Reshaping a minibinder for the resolvase RuvC

A tryptophan at the end of a helix is the landmark of this binding site, which mixes nonpolar side chains with polar and charged ones. The target is a Holliday junction resolvase, RuvC, from a viral metagenome, and the binder is a helical miniprotein of 76 residues.

Target sequence: MLIIGVDPGPEYSAWLRWSYPEEEILDMEICKSEDLVLRIIQYPFDVLSVEHFACMGQMVSRSVFDTCYWIGELRSWAKAWSTKWFPIFRKDIKMYFCEDNRVKDKNIRRALIDRFGEPGTKKAKGKLYGVKKDLWSALAIAVYTADMLNS

Starting binder: NKKIKKLKKEIKEIEKKLDASSDIEEKAELARAILKRLLQILEEMEASPDVSDEEIADAKAFMLKKGYDLANKVFN

Folding the sequences together gives this model.
Amino acid sequence: MLIIGVDPGPEYSAWLRWSYPEEEILDMEICKSEDLVLRIIQYPFDVLSVEHFACMGQMVSRSVFDTCYWIGELRSWAKAWSTKWFPIFRKDIKMYFCEDNRVKDKNIRRALIDRFGEPGTKKAKGKLYGVKKDLWSALAIAVYTADMLNS
Amino acid sequence: NKKIKKLKKEIKEIEKKLDASSDIEEKAELARAILKRLLQILEEMEASPDVSDEEIADAKAFMLKKGYDLANKVFN
């Protein structure tokens, strides 16, 4: 099973292609959100999982609108290609990895490292070598999705 | 550009194979091979000083539209 997890942003998005049951990162990138579809369509994948906003009564910013536009483009593509689509909420990621919806990104990153090992170095690469910045969120989304579909 | 001409020729040959196929899995693989070559053309265009930003934007729009057209060929 090949899963692309996406952490979308208004200008830049992080995506990661995850292999299950091998539990390996096949591809990952931080790219311009406008290019996201073009960057992922060259790879085979069965599932597209994308983080969605939970509106909590806050005023919606321009950056939220821009991000929703890119999510909409990904959804349209998934529909055209009969790709499985899963909306993922940050709260569910936090509850899954940390059993607490108040945790920070660093706590989720720690949970992933505890499970898969330290990223390592150029000389001694771990499974998570090269994961940085928002790619940690894309990884969490992909791993969560794989675990939910195969539990 | 010689690389772009070669890539366009390869795309035409892959399209022939796609149009002749009746296997959804084979069609999907051939469609990805076309899209991969379109991305390579786009990367060559982005690396060229002679290609304008408008031409690059037009190529991106073409690639997206082609992707939807290919999805239709694969599934319908």

Every structure and outcome here is a computed prediction, with no laboratory measurement behind it.

The landmark is the target's W81, and at the start the binder's A31, L35, L70, A71, V74 and F75 gather around it. The binder's second helix also runs past target residues I41 to P44, while its third stretches from the target's acidic E34 and D35 to S76 and W77. Each round makes one substitution in the working design, meaning the best binder so far, and is judged against it.

1. What does A28->Q do to the interaction with the target? It is predicted to loosen it. Neither the alanine nor the longer, polar glutamine makes a lasting contact with the target from this spot on the binder's second helix, so the contacts do not explain the loss. Alanine stays.

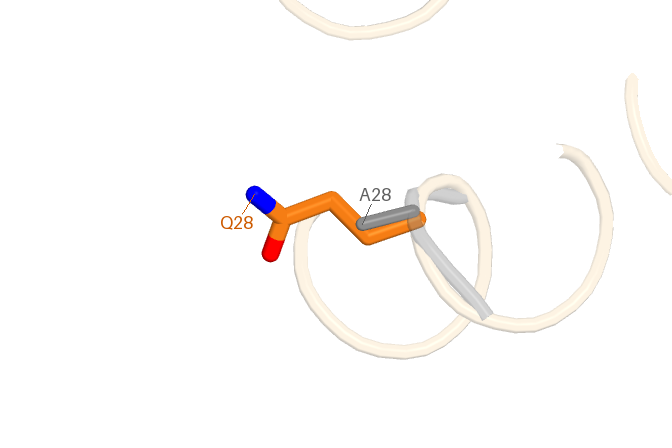
A28->Q, with the old side chain gray and the new one orange; target residues, blue in close-ups, are too distant to appear here. Throughout, dashed lines are the polar contacts of just the one model drawn; the text counts only contacts that most of the models share.

2. Is Y68->K likely to strengthen binding? No, it is expected to weaken it. On the third helix, the binder's Y68 hydrogen bonds to the target's S76 and rests against S76, W77 and A80. Lysine meets the target's I41 instead, and the binder sits in a different orientation. A flexible, charged chain apparently cannot stand in for the ring and its hydroxyl, and tyrosine is kept.

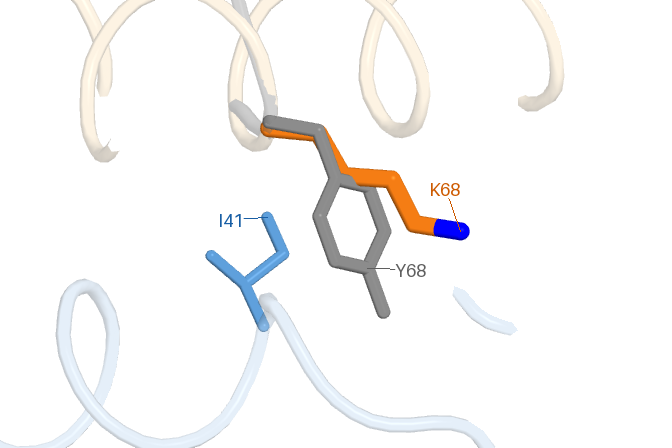
Y68->K beside target residue I41.

3. Does the L35->E variant stand to gain or lose affinity? It is predicted to lose a great deal. The binder's L35, on the second helix, lies against the target's I41 and W81, whereas the glutamate variant cannot be placed on the target with confidence. Burying a charge between such nonpolar neighbours is probably costly. The substitution is dropped.

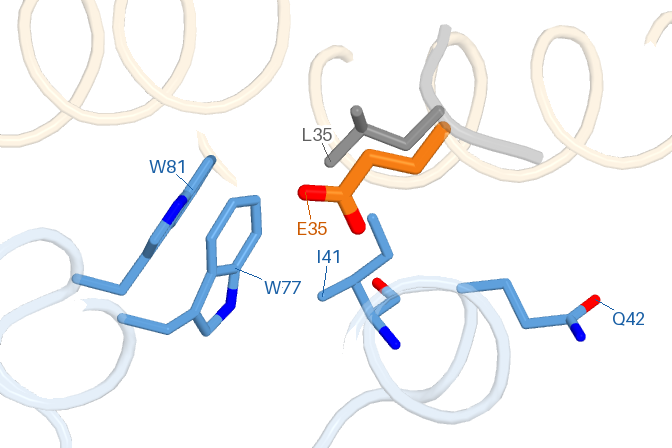
L35->E with target residues I41, Q42, W77 and W81.

4. Is A71->R an upgrade over the working design? No, it is a predicted downgrade. Arginine keeps this third-helix position in touch with the target's A80 and W81 and adds a hydrogen bond to the A80 backbone. Elsewhere, however, the binder's A31, M63 and F75 part from the target's W81, I41 and S82, respectively. The new bond seems not to repay that disturbance, so alanine remains.

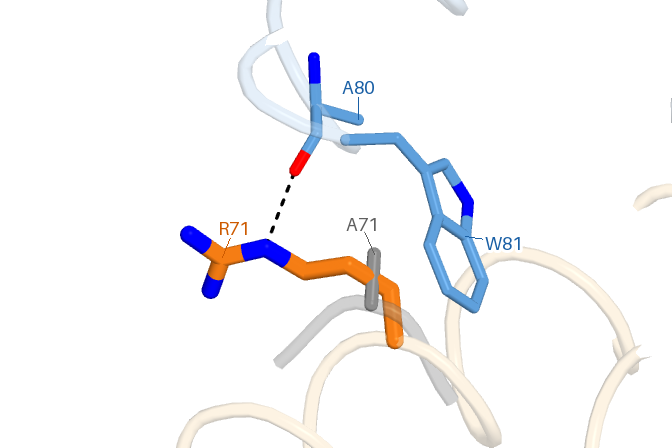
A71->R next to the target's A80 and W81.

5. Would Y68->S make the binder hold the target any differently? Yes, far more weakly, as modelled. Serine gives up tyrosine's contacts and only grazes the target's I41 and Q42. The binder shifts, its K36 and M63 leave the target's Q42 and I41, and its G67 backbone loses a hydrogen bond to the target's W81. A hydroxyl on so short a side chain appears insufficient. Tyrosine stays.

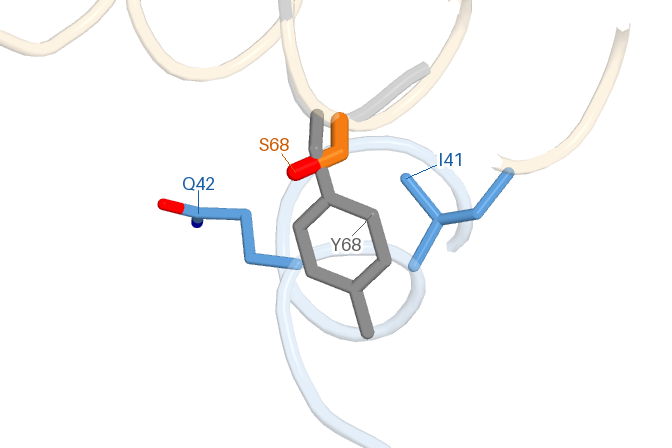
Y68->S with target residues I41 and Q42.

6. What does R32->K do to the interaction? It loosens it sharply in the prediction. From the second helix, the binder's R32 lies along the target's Q42, Y43 and P44, but with lysine no dependable bound arrangement emerges. Both side chains are positive, which suggests that arginine's reach or its flat guanidinium group matters beyond charge. Arginine is retained.

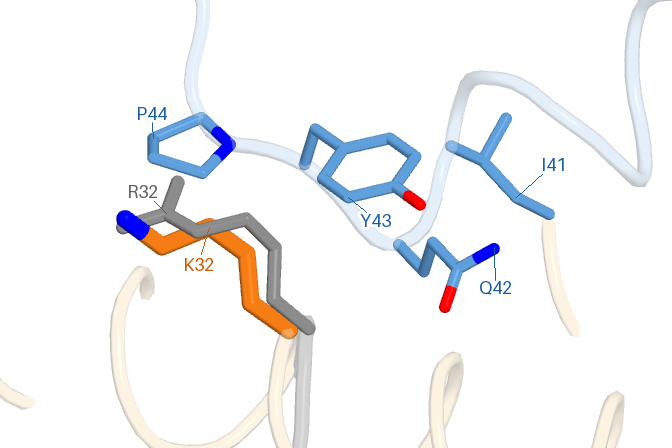
R32->K near the target's I41, Q42, Y43 and P44.

7. Is R32->Y likely to strengthen binding? No, predicted binding is much weaker. Tyrosine offers a flat ring where arginine meets the target's Q42, Y43 and P44, yet the binder's placement again becomes uncertain. Flatness alone does not seem to be enough either, and the working design is unchanged.

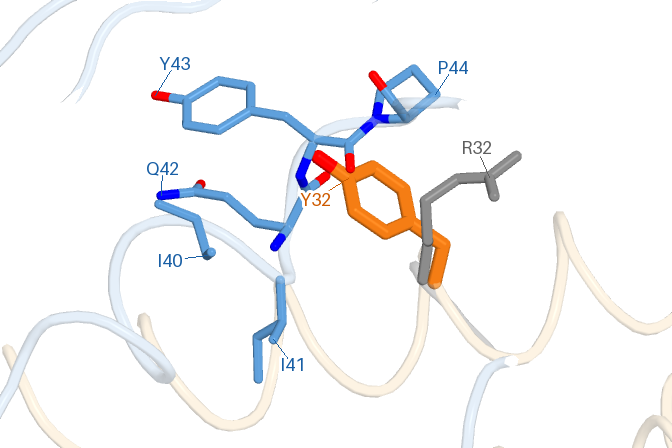
R32->Y alongside target residues I40 to P44.

8. Is the F75->M variant likely to gain or lose affinity? Probably neither, as computed affinity holds. Near the end of the third helix, the binder's F75 touches the target's W81 and S82, while methionine reaches only W81. The binder's A31, K36 and M63 also lose contacts, at little apparent cost. A nonpolar side chain against the tryptophan may be sufficient here, but with no gain, phenylalanine stays.

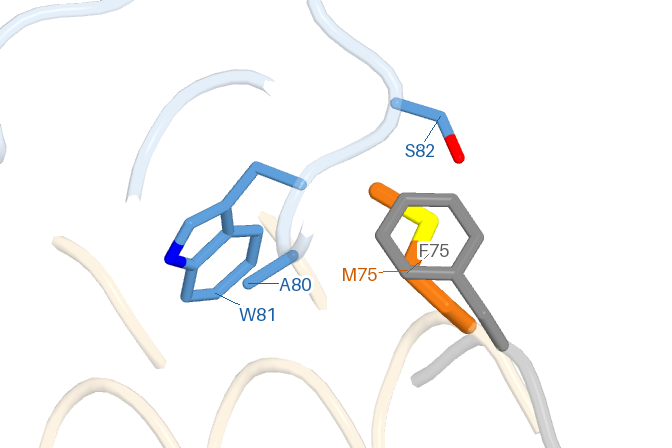
F75->M with the target's A80, W81 and S82.

9. Is A71->M an upgrade for binding? No, it is modelled as a steep downgrade. Methionine adds the target's W77 to alanine's partners, A80 and W81. Meanwhile the binder's G67 loses its backbone hydrogen bond, and its A31 and M63 come away from the target's W81 and I41. As with arginine, fitting a long chain here may unsettle the neighbours in this design. Methionine is set aside.

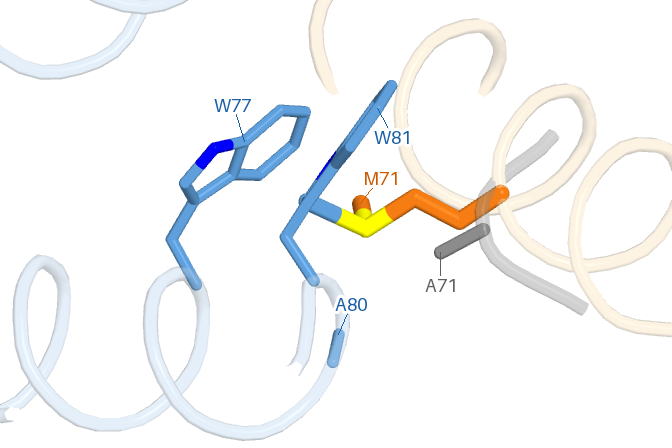
A71->M among target residues W77, A80 and W81.

10. Would L39->W change how the binder holds the target? Yes, it is predicted to bind far more strongly. Leucine at this second-helix position touches only the target's Q42, whereas tryptophan spreads across the target's D35, L38, R39 and Q42. The binder's E43 loses its salt bridge to the target's R39, and its M63 leaves the target's I41, but the broad indole ring plausibly covers enough surface to outweigh both. W39 joins the working design.

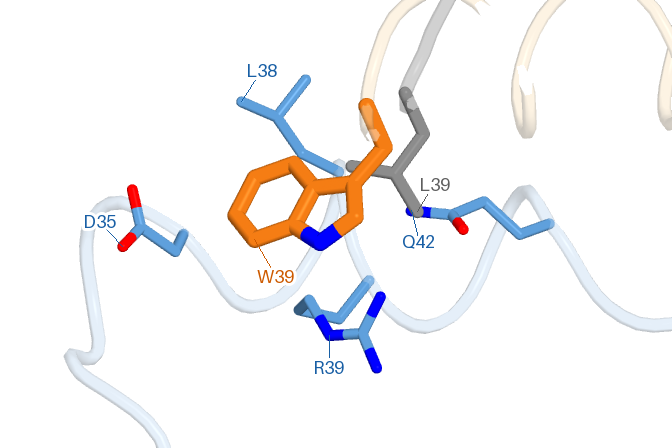
L39->W with the target's D35, L38, R39 and Q42.

11. What does R32->L do to the interaction, now that the binder carries W39? It is expected to loosen it greatly. Arginine still lines the target's Q42, Y43 and P44 in the working design, and the leucine variant finds no convincing position on the target. A shorter, purely nonpolar chain seems a poor match for this partly polar stretch. Arginine stays.

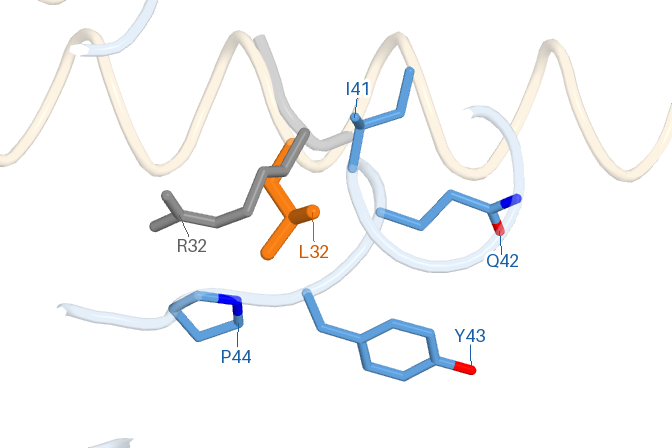
R32->L beside target residues I41, Q42, Y43 and P44.

12. Is M63->R likely to strengthen binding? No, it is predicted to weaken it severely. The binder's M63, on the third helix, now rests on the target's L38 and Q42, and with arginine the complex is no longer modelled reliably. A likely reason is that a charged group fits badly where methionine covers a leucine. The substitution is not carried forward.

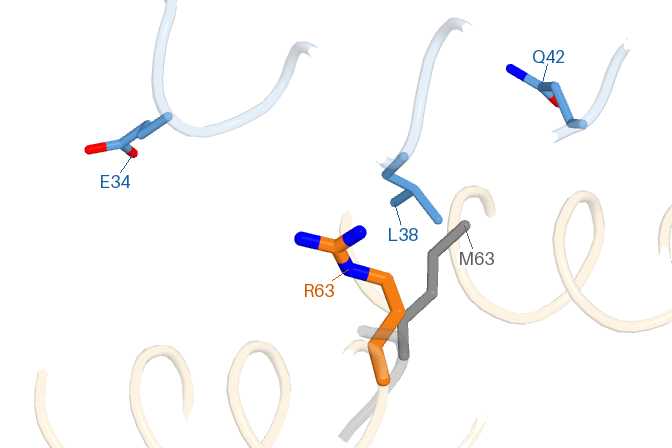
M63->R with the target's E34, L38 and Q42.

13. Should the L35->V variant gain or lose affinity? The prediction is a large loss. Leucine touches the target's I41 in the working design, and valine touches both I41 and W81, while the binder's M63 regains the target's I41. However, the binder's R32 loses the target's Q42 and Y43, and its K36 also loses Q42. The shorter, beta-branched valine may seat the second helix less well, so leucine remains.

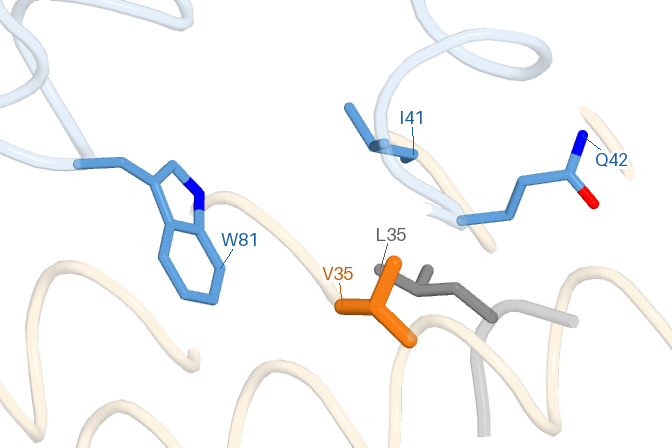
L35->V near target residues I41, Q42 and W81.

14. Is F75->I an upgrade over the working design? No, it is a sideways move in predicted binding. Isoleucine leans on the target's W81 as phenylalanine does, although the binder's A31 slips off that ring. Together with the methionine result, this suggests that position 75 does not need to be aromatic. The working design keeps F75.

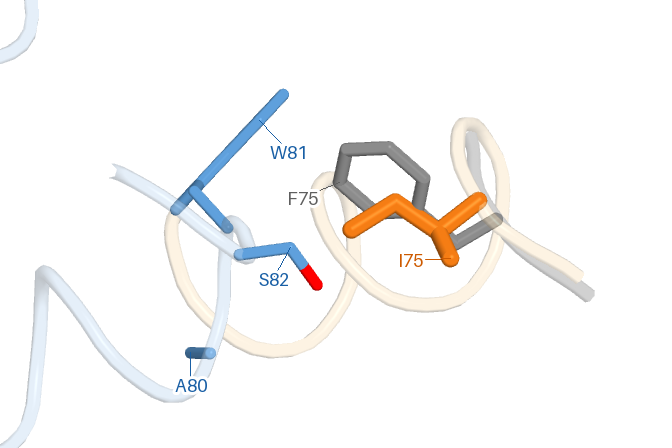
F75->I with the target's A80, W81 and S82.

15. Would A71->L leave the binder binding any differently? No, essentially no differently, as computed. Leucine keeps the target's A80 and W81 and adds W77. The binder's A28 replaces its A31 against the target's W81, and its Y68 loses packing against the target's S76. Size alone therefore cannot explain the arginine and methionine results: leucine's shape may fit better, or the binder's W39 may now steady the interface. Alanine is kept.

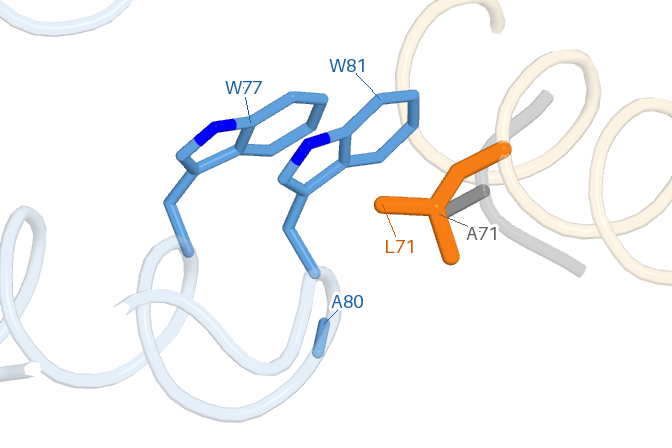
A71->L among the target's W77, A80 and W81.

16. What does M63->K do to the interaction? It loosens the modelled interaction considerably. Lysine keeps methionine's contact with the target's L38 but not with Q42. The binder shifts, and its W39, L64 and V74 lose the target's Q42, L38 and W81, respectively. Like arginine, lysine suggests that positive charge is unwelcome here, despite acidic target residues nearby. Methionine stays.

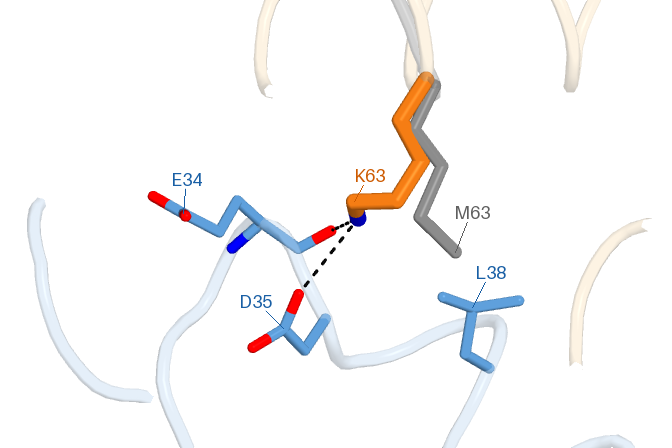
M63->K with target residues E34, D35 and L38.

17. Is G67->A likely to strengthen binding? Yes, stronger binding is predicted. Glycine, within the third helix, makes a backbone hydrogen bond to the target's W81, and alanine trades this for packing against the target's W77. The binder's A71 now reaches W77 too, and its A28 takes over from A31 at the target's W81. The added methyl group probably fills a small gap, and alanine also generally favours a helix more than glycine does. A67 enters the working design.

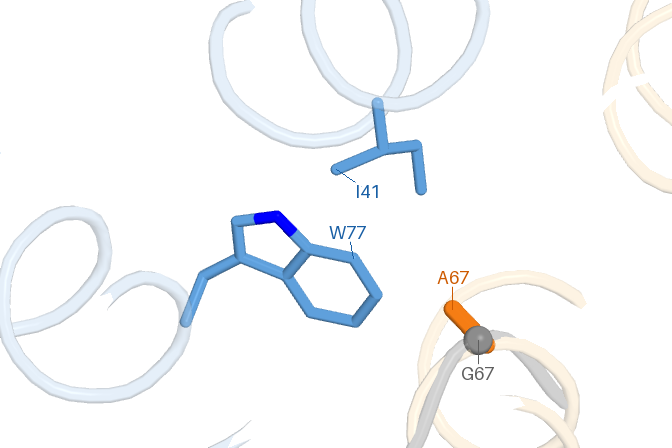
G67->A beside the target's I41 and W77.

18. Is the Y68->F variant likely to gain or lose affinity? It is expected to lose heavily. Tyrosine now hydrogen bonds to both the target's S76 and the backbone of W77. Phenylalanine lacks only the hydroxyl, yet holds no stable contact with the target, and the binder's A28, R32 and K36 lose interactions as well. The hydroxyl appears to fix the ring in place, so tyrosine is retained.

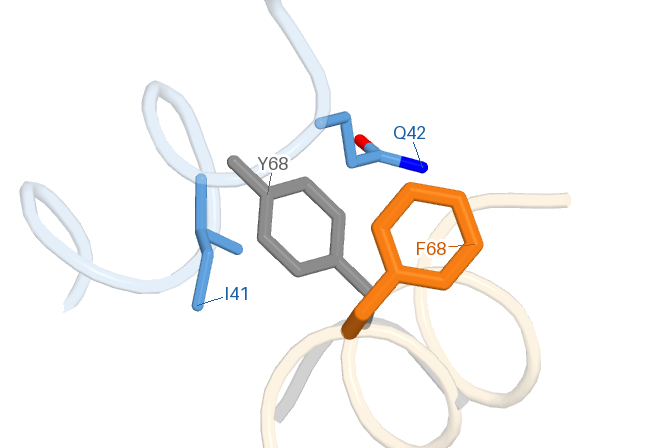
Y68->F with target residues I41 and Q42.

19. Is R32->N an upgrade for binding? No, it is a major predicted downgrade. Asparagine hydrogen bonds to the backbone of the target's I41 and still touches Q42, but gives up Y43 and P44. The binder's A31 regains the target's W81, while its K36 loses a hydrogen bond to the target's Q42 backbone. A new local bond apparently cannot replace arginine's fit along this stretch, and R32 stays.

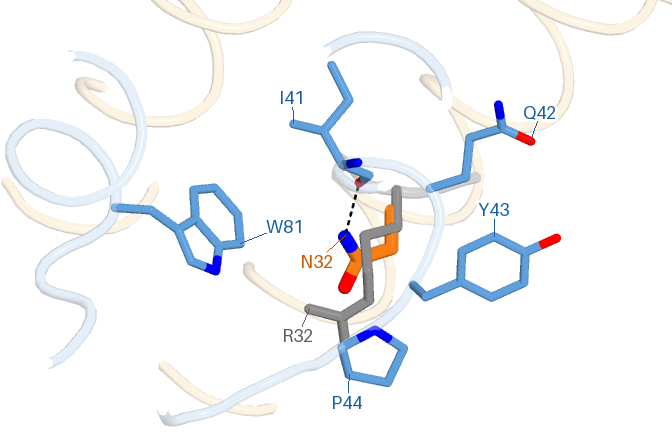
R32->N near the target's I41, Q42, Y43, P44 and W81.

The best design overall is the starting binder with L39->W and G67->A. It is predicted to bind far better than the start, and its interface is modelled with confidence.

Final binder: NKKIKKLKKEIKEIEKKLDASSDIEEKAELARAILKRLWQILEEMEASPDVSDEEIADAKAFMLKKAYDLANKVFN

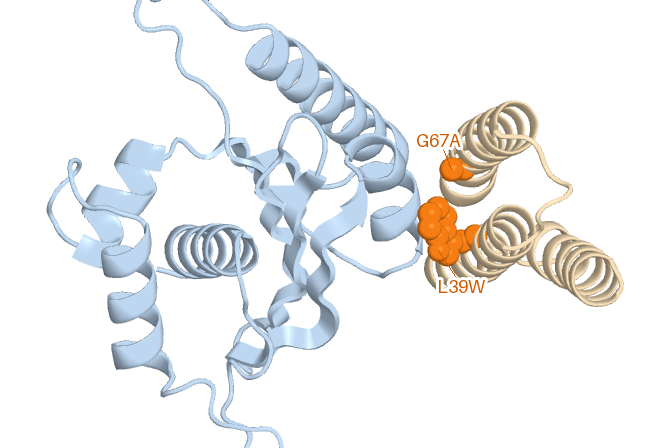
The whole final complex, with the target pale blue, the binder pale orange and the side chains from L39->W and G67->A as orange spheres.

What does this target want from a binder? On the second helix, the predictions favour a broad aromatic side chain at position 39, where tryptophan covers the target's D35, L38, R39 and Q42. They favour leucine at 35 against the target's I41, over either glutamate or valine. At 32 they favour arginine along the target's Q42 to P44, with lysine, tyrosine, leucine and asparagine all falling far short.

On the third helix, they favour tyrosine at 68, whose ring and hydroxyl both seem necessary at the target's S76 and W77. Alanine is preferred to glycine at 67, and methionine at 63 to a positive charge over the target's L38. Around the target's W81 there is some freedom: binder position 75 accepts phenylalanine, methionine or isoleucine, and 71 accepts alanine or, with W39 present, leucine, while arginine and methionine there fare poorly in the starting design. The binder's K60 forms salt bridges with the target's E34 and D35 in both the starting and final designs, although no round tests their worth.

The predictions argue against putting charge into the nonpolar contacts, and against assuming that a similar side chain will do at binder positions 32, 35 or 68. They also favour judging each substitution across the whole interface, since a contact gained at one position can come with more important losses elsewhere.